# Design review: a minibinder against a Clostridium AAA-ATPase-like protein

The target was an AAA-ATPase-like domain-containing protein from Clostridium, possibly a single domain of it.

Target sequence: MKVYGNIQPLIELVGTILGDLSNRDLIKMDEKNIKMILLTLLGVDSTYFIKSEDDNNKGYVDIMIKRKIQFKDITKFQWIIELKYIKESDKNTLEKVKEEGLKQLKGYAESKMVKEELGTDNLKKALVIVVGKKDIYTVEL

Starting binder, 66 residues in four helices: MTRRERKLAKIVEPRSERVRAVARSQGGTPENRAIAEKVIELALADPVKHRRAIVGERYLEWVDRQ

Folding the sequences together gives this model.
Amino acid sequence: MKVYGNIQPLIELVGTILGDLSNRDLIKMDEKNIKMILLTLLGVDSTYFIKSEDDNNKGYVDIMIKRKIQFKDITKFQWIIELKYIKESDKNTLEKVKEEGLKQLKGYAESKMVKEELGTDNLKKALVIVVGKKDIYTVEL
Amino acid sequence: MTRRERKLAKIVEPRSERVRAVARSQGGTPENRAIAEKVIELALADPVKHRRAIVGERYLEWVDRQ
Repeated sequence: MKVYGNIQPLIELVGTILGDLSNRDLIKMDEKNIKMILLTLLGVDSTYFIKSEDDNNKGYVDIMIKRKIQFKDITKFQWIIELKYIKESDKNTLEKVKEEGLKQLKGYAESKMVKEELGTDNLKKALVIVVGKKDIYTVEL
Repeated sequence: MTRRERKLAKIVEPRSERVRAVARSQGGTPENRAIAEKVIELALADPVKHRRAIVGERYLEWVDRQ
């Protein structure tokens, strides 16, 4: 994923965990729980700094993945990720949510905060949209 | 279990508390704890697959050289 710029293996793990826990009624389907799955998966690894939006930085992109200097020989890309959740009954809004999310993501990529933290060096930008319990769509800028 | 798998399992195991700490940082809810424990379970069950998905093959090659 991070070395070759392919986020799909990570997204597949998210889907596996999301499906297992939601089918067992251990989590509800919402953006917060999807974000937690991503943060905990990324937390297993120490080759990146992982930052996320919280109450102290509202307006910050959902997840930021920053390369560590000591691992620059084995990492290539940095990431910003925006997350959206659409319940199954609203799946007809997918294209509208995608358009709005891409505008947000583009705005974050051009923001002073992201430029100061990541610069523009090998910055990947992804919108991840979960629909219902099992459909995950990924759009890269 | 291969040598690479044993090396990765040792790395994942020391980080289980870091994963739990991430879950607690967002409120320590039963949902956050269930998420953390599932992530740890998968990482320990197949550490090569987990790390390949997150960091990629070049990281695994680096681990082999350590």

The target site was largely helical, with a hydrophobic surface including L13, I17, L21, M36, I37, L41 and V44. It was bordered by acidic D20 and by loops carrying I27, D45 to T47, F71 and I74.

All complexes were modelled, and the binding outcomes drawn from them were predictions rather than measurements. Each candidate added two binder mutations to the reference, the best design so far, and these were carried forward only if it did better.

## 1. K38R and A53L

With K38R and A53L, predicted affinity declined from the starting reference. Arginine preserved the salt bridge to target D20, while leucine touched target L13 but lost alanine's contact with P9. The larger side chains apparently offered nothing new.

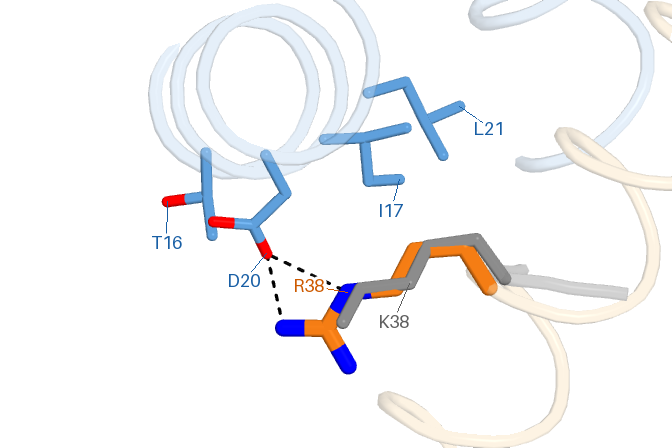
K38R beside target I17, D20 and L21, with the old side chain gray, the new one orange and target residues blue. In every panel, a dashed line is a polar contact in that particular model; a bond that most other predictions lack is treated as absent in the text.

## 2. E31D and A53E

When it came to E31D and A53E, modelled binding got worse. Aspartate retained the hydrogen bonds to target N33 and the K28 backbone. Glutamate only grazed target P9 and L13, where alanine had nestled, and its charge may have suited that nonpolar patch poorly.

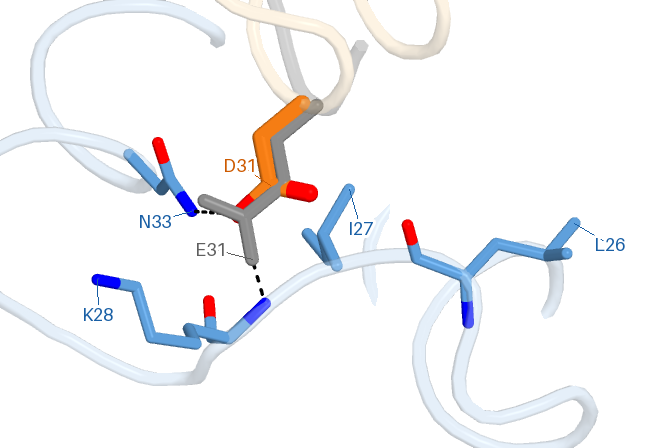
E31D with target I27, K28 and N33.

## 3. N32S and R51F

The predicted grip of the N32S and R51F variant tightened greatly, and it became the reference. Serine kept the contact with target M36. In helix 3, phenylalanine replaced arginine's hydrogen bond to the target V44 backbone with packing against that residue, plausibly covering hydrophobic surface. Binder R18 and H50 also gained hydrogen bonds to the backbones of target D45 and L41, respectively. Neither mutation was tested alone.

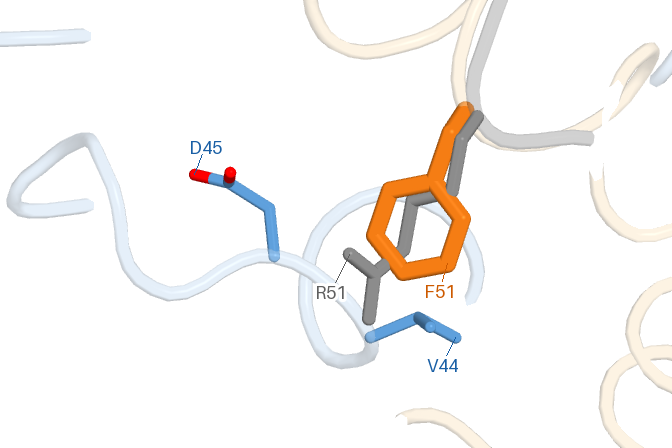
R51F with target V44 and D45.

## 4. R18E and F51T

R18E and F51T greatly weakened predicted binding. In helix 1, R18 had donated hydrogen bonds to the backbone of target G43 and D45, which a glutamate side chain could not do. Threonine lost the ring's contact with target V44. Either loss could have mattered.

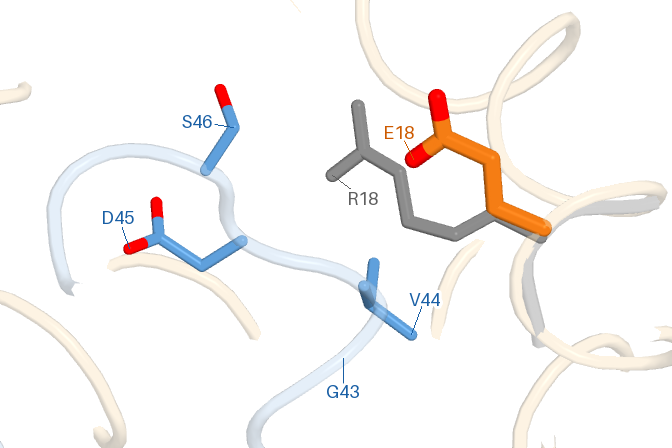
R18E with target G43 through S46.

## 5. E31V and V55Y

For this binder, E31V and V55Y severely hindered modelled binding. Valine still met target I27. Tyrosine reached target Y48 and hydrogen-bonded to the backbone of target L42 and D45, but the old contact with T47 disappeared, as did binder R18's bond to target D45. Accommodating the ring may have disturbed its surroundings.

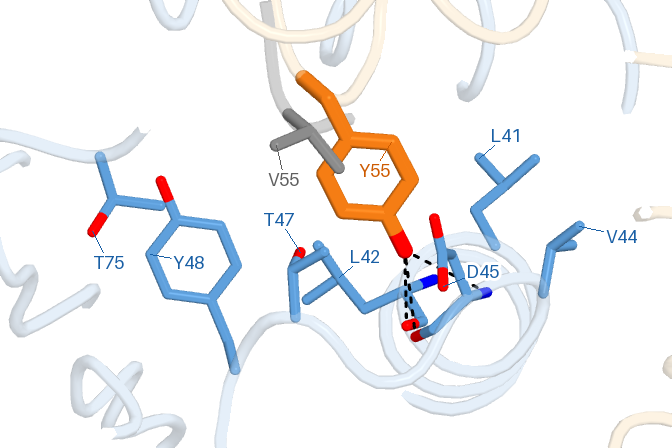
V55Y with target L42, D45, T47 and Y48.

## 6. K49I and I54R

K49I and I54R on the target meant a large predicted impairment. The new isoleucine leaned on target L13, but arginine abandoned the contacts I54 had made with target L42, V44 and D45, and the binder shifted. A long, charged side chain probably fitted this mostly nonpolar spot badly.

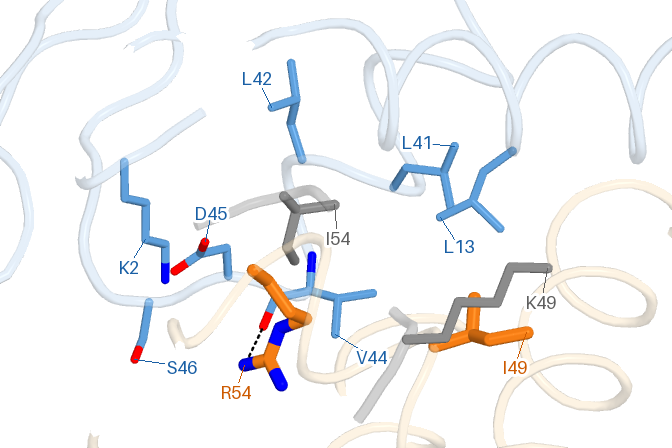
I54R and K49I with target K2, L13, L42, V44 and D45.

## 7. I54L and R58N

With I54L and R58N, computed affinity fell far below the reference. Leucine kept isoleucine's partners. In helix 4, the shorter asparagine lost arginine's packing against target Y4 and I74 and its hydrogen bond with Y4. That was the more visible loss, although leucine's shape could also have contributed.

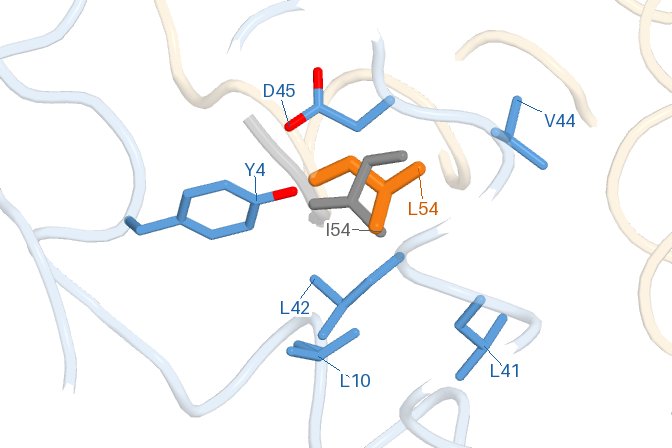
I54L with target L42, V44 and D45.

## 8. R52V and V55W

As for R52V and V55W, predicted binding got much worse. Position 52 had little target contact before or after. Tryptophan kept target D45 and T47, adding contact with K2 and a hydrogen bond to D45. However, binder R18 and H50 lost their bonds to target D45 and L41, suggesting that the bulk came at a cost.

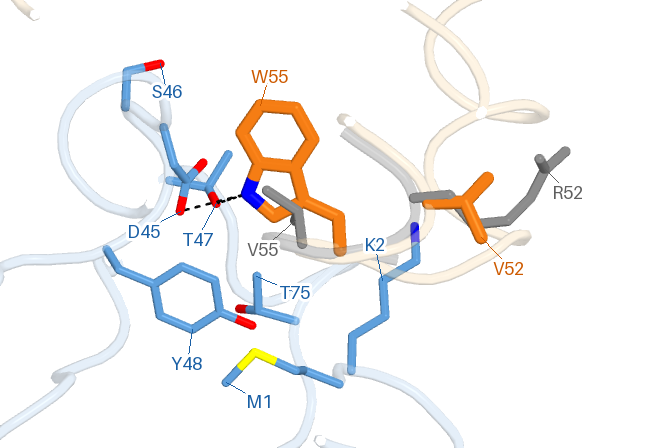
V55W and R52V with target M1, K2, D45 and T47.

## 9. V12N and S32G

The modelled grip of the V12N and S32G variant loosened sharply. Asparagine lost a faint contact with target V44, and glycine only brushed target M36. Binder R15 also lost hydrogen bonds to target V44 and S46. Glycine may have destabilized helix 2, since the direct losses looked modest.

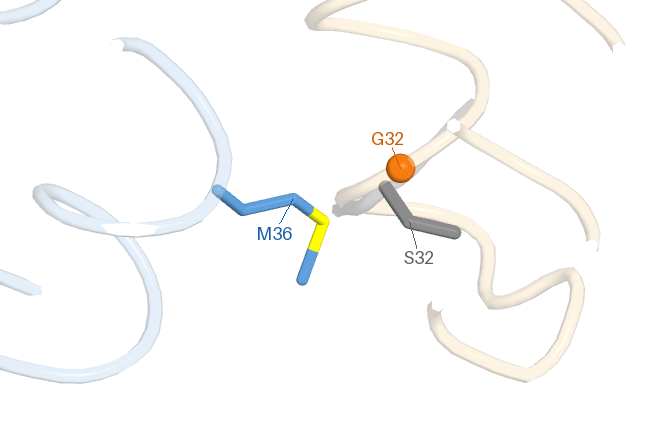
S32G with target M36.

## 10. S32W and I35M

S32W and I35M substantially weakened expected binding. Tryptophan added target N33 to its M36 contact. In helix 2, I35 had sat among target L21, I27, M36, I37 and T40, and methionine let go of I27 and M36. A flexible, unbranched chain may have filled this hollow less well.

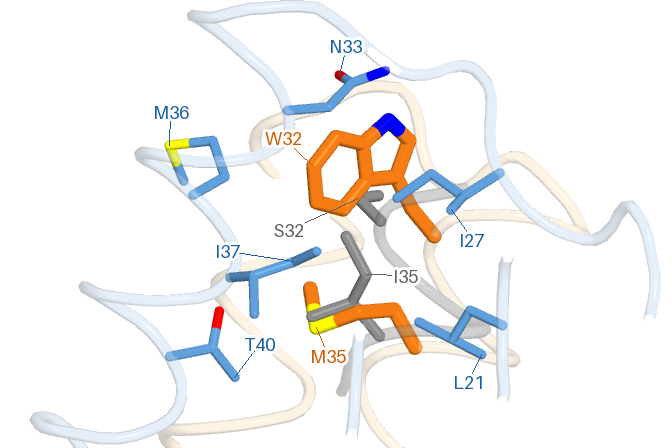
I35M and S32W with target L21, I27, N33, M36, I37 and T40.

## 11. I35E and H50L

I35E and H50L badly hindered predicted binding, and the binder could not be placed reliably. New contacts were therefore unknown. Glutamate would have brought charge into a hydrophobic hollow, and leucine could not have reproduced histidine's hydrogen bond to target L41.

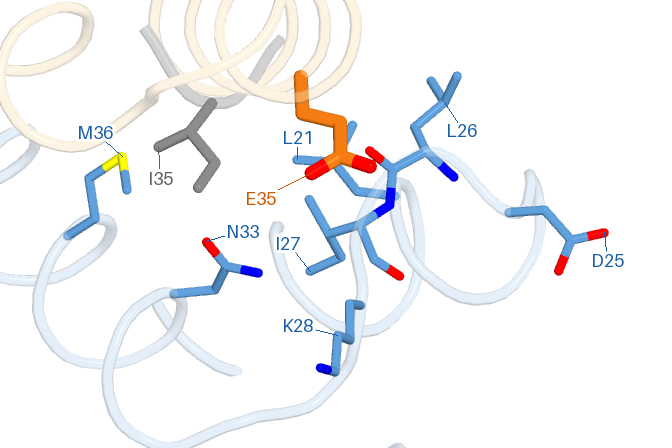
I35E, laid onto the earlier design's pose, with target L21, I27, N33 and M36.

## 12. R18G and V55A

For R18G and V55A, the prediction was an impairment. Glycine removed the hydrogen bonds to target G43 and D45, while alanine lost target T47 and scarcely reached D45. Both truncations apparently left the binder with less hold on this stretch.

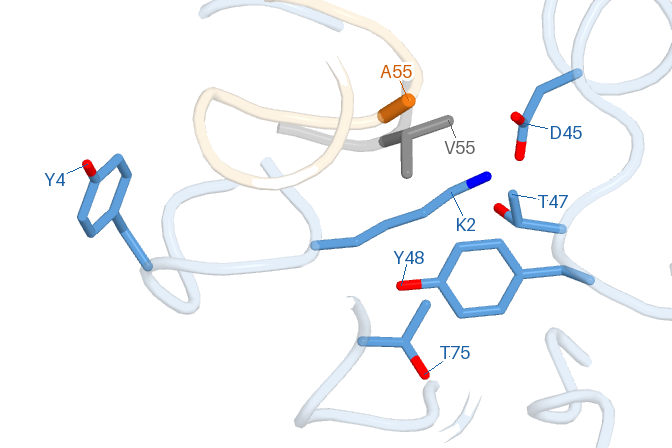
V55A with target K2, D45 and T47.

## 13. I35F and H50Y

With I35F and H50Y, predicted affinity declined steeply. Tyrosine preserved histidine's contacts with target L13, L41 and V44, including the hydrogen bond. Phenylalanine exchanged target T40 for N33, and binder I54 lost target L42 and V44. The rings may have altered the seating, but the contacts did not fully explain so large a decline.

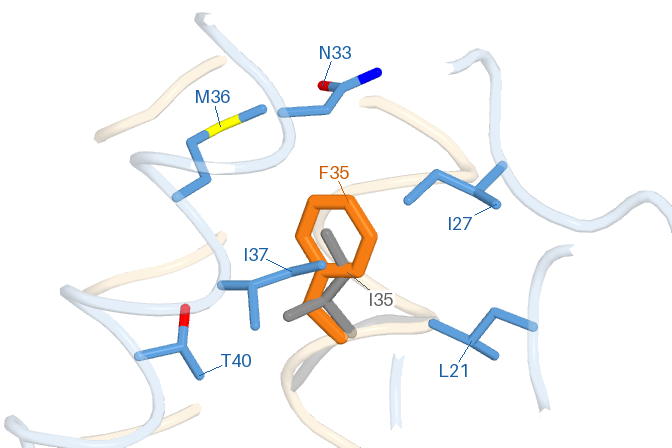
I35F with target L21, I27, N33, M36, I37 and T40.

## 14. I54L and V55P

When it came to I54L and V55P, computed binding got far worse. Leucine now met only target L41, and proline moved from target D45 and T47 to L42 and Y48. Since leucine had kept the original contacts in candidate 7, proline may have distorted the end of helix 3.

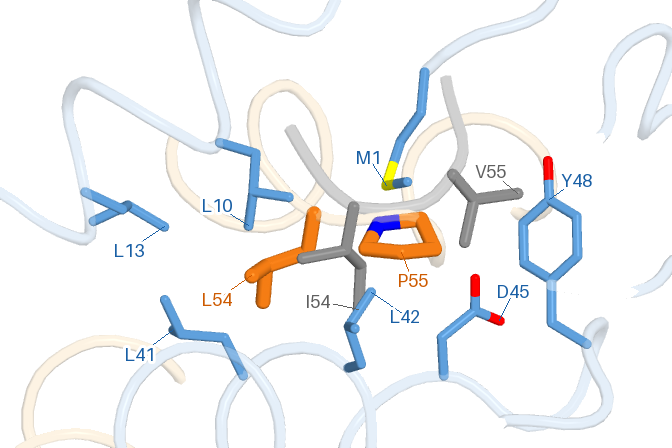
I54L and V55P with target L41, L42, D45 and Y48.

## 15. K38M and A43T

The expected grip of the K38M and A43T variant loosened. Methionine added contacts with target L21 and R24 and removed a positive charge near R24, but gave up the D20 salt bridge. Threonine, like alanine, only skimmed target V44. The salt bridge may have been worth more than the added packing.

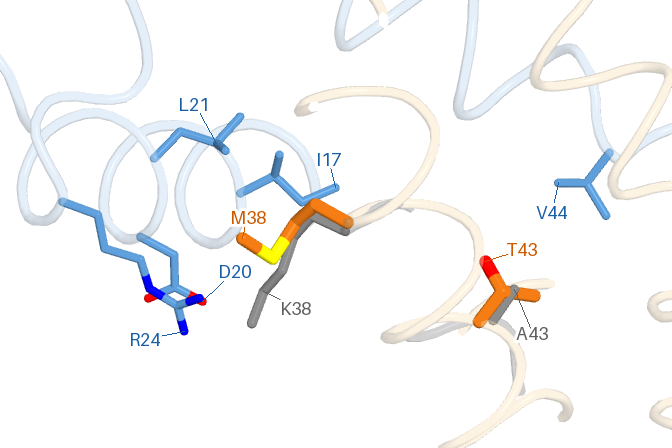
K38M and A43T with target I17, D20, L21, R24 and V44.

## 16. I35Y and V39I

I35Y and V39I greatly weakened modelled binding. Isoleucine retained valine's contacts with target T40 and L41, whereas tyrosine lost target L21 and I27. The hollow again seemed particular about side-chain shape.

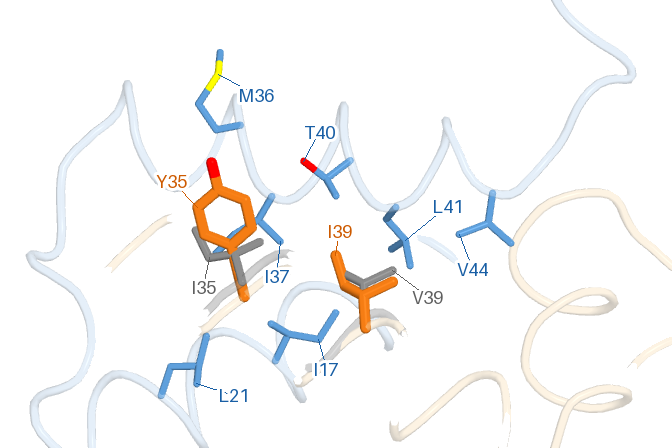
I35Y and V39I with target L21, M36, I37, T40 and L41.

## 17. S32Q and K49Y

For this binder, S32Q and K49Y hindered predicted binding. Glutamine kept target M36, and tyrosine lay against target L13, which lysine had hardly reached. Binder R18 and H50 lost their bonds to target D45 and L41, for no evident local reason.

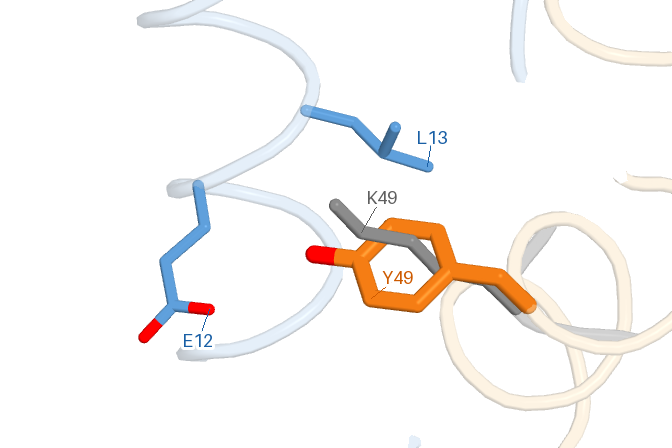
K49Y with target E12 and L13.

## 18. V22F and H50F

V22F and H50F on the target gave a predicted improvement, making this candidate the reference. In helix 1, F22 kept valine's partners, target L39 and T40. F50 lost the hydrogen bond to target L41 but still covered L13, L41 and V44, while binder R18 traded its bond to target D45 for one to S46. More nonpolar surface against the same partners plausibly helped, though neither mutation could be credited separately.

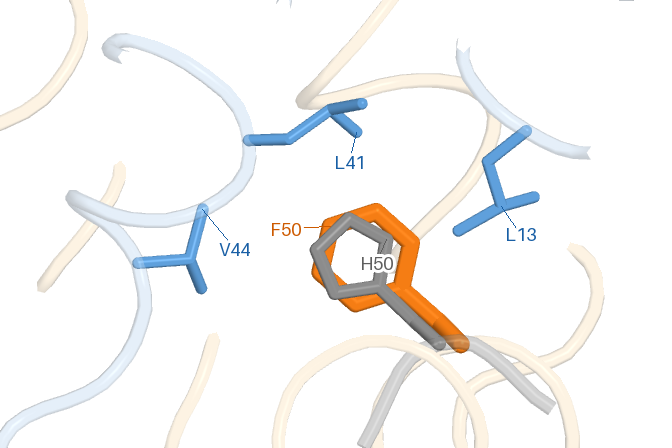
H50F with target L13, L41 and V44.

## 19. I35V and F50D

With I35V and F50D, predicted affinity dropped far below the new reference, and no trustworthy placement emerged. Valine would have filled less of the hollow by target M36 and I37, and aspartate would have set a charge against target L13, L41 and V44.

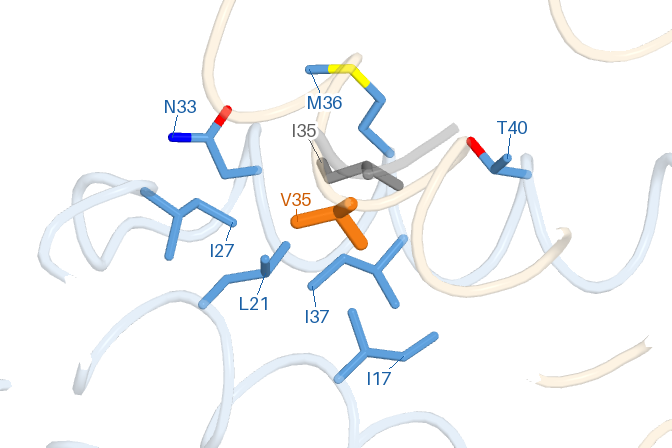
I35V, laid onto the earlier design's pose, with target I27, M36, I37 and T40.

## The final design and what this target wanted

Candidate 18 was the best overall, carrying V22F, N32S, H50F and R51F. Its interface was modelled confidently, and its predicted binding was far better than that of the start.

Final sequence: MTRRERKLAKIVEPRSERVRAFARSQGGTPESRAIAEKVIELALADPVKFFRAIVGERYLEWVDRQ

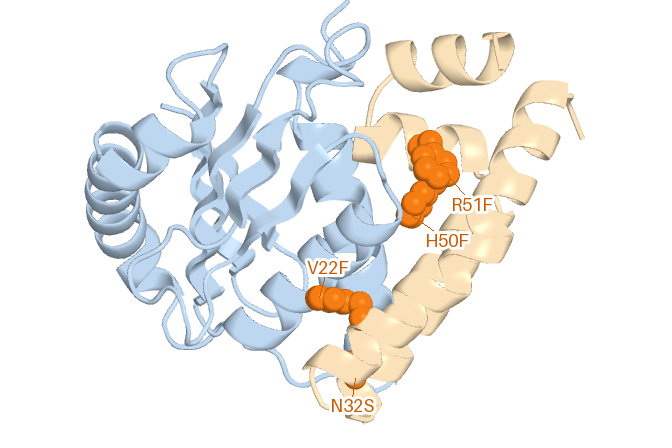
The whole final complex, with the target pale blue, the binder pale orange and side chains that differ from the start as orange spheres.

The predictions favored a hydrophobic center: binder F50 and F51 around target V44, F22 against target L39 and T40, and I35 in the hollow by target I27, M36 and I37. Every candidate that replaced binder I35 or I54 did far worse, and none that replaced V55 improved, suggesting a need for these branched aliphatic shapes. Small side chains accompanied the best results at binder positions 32 (serine) and 53 (alanine).

At the rim, they favored binder R18 hydrogen-bonding to target G43 and S46, K38 pairing with target D20, and R58 reaching target Y4 and I74. Binder R15 on target V44 and W62 on target F71 and I74 also contributed contacts, but were never varied.

Because mutations always came in pairs, these preferences remained inferences. The predictions argued against charge at binder positions 35, 50, 53 and 54, glycine at 18 or 32, proline or large rings at 55, and added contacts that displaced existing ones.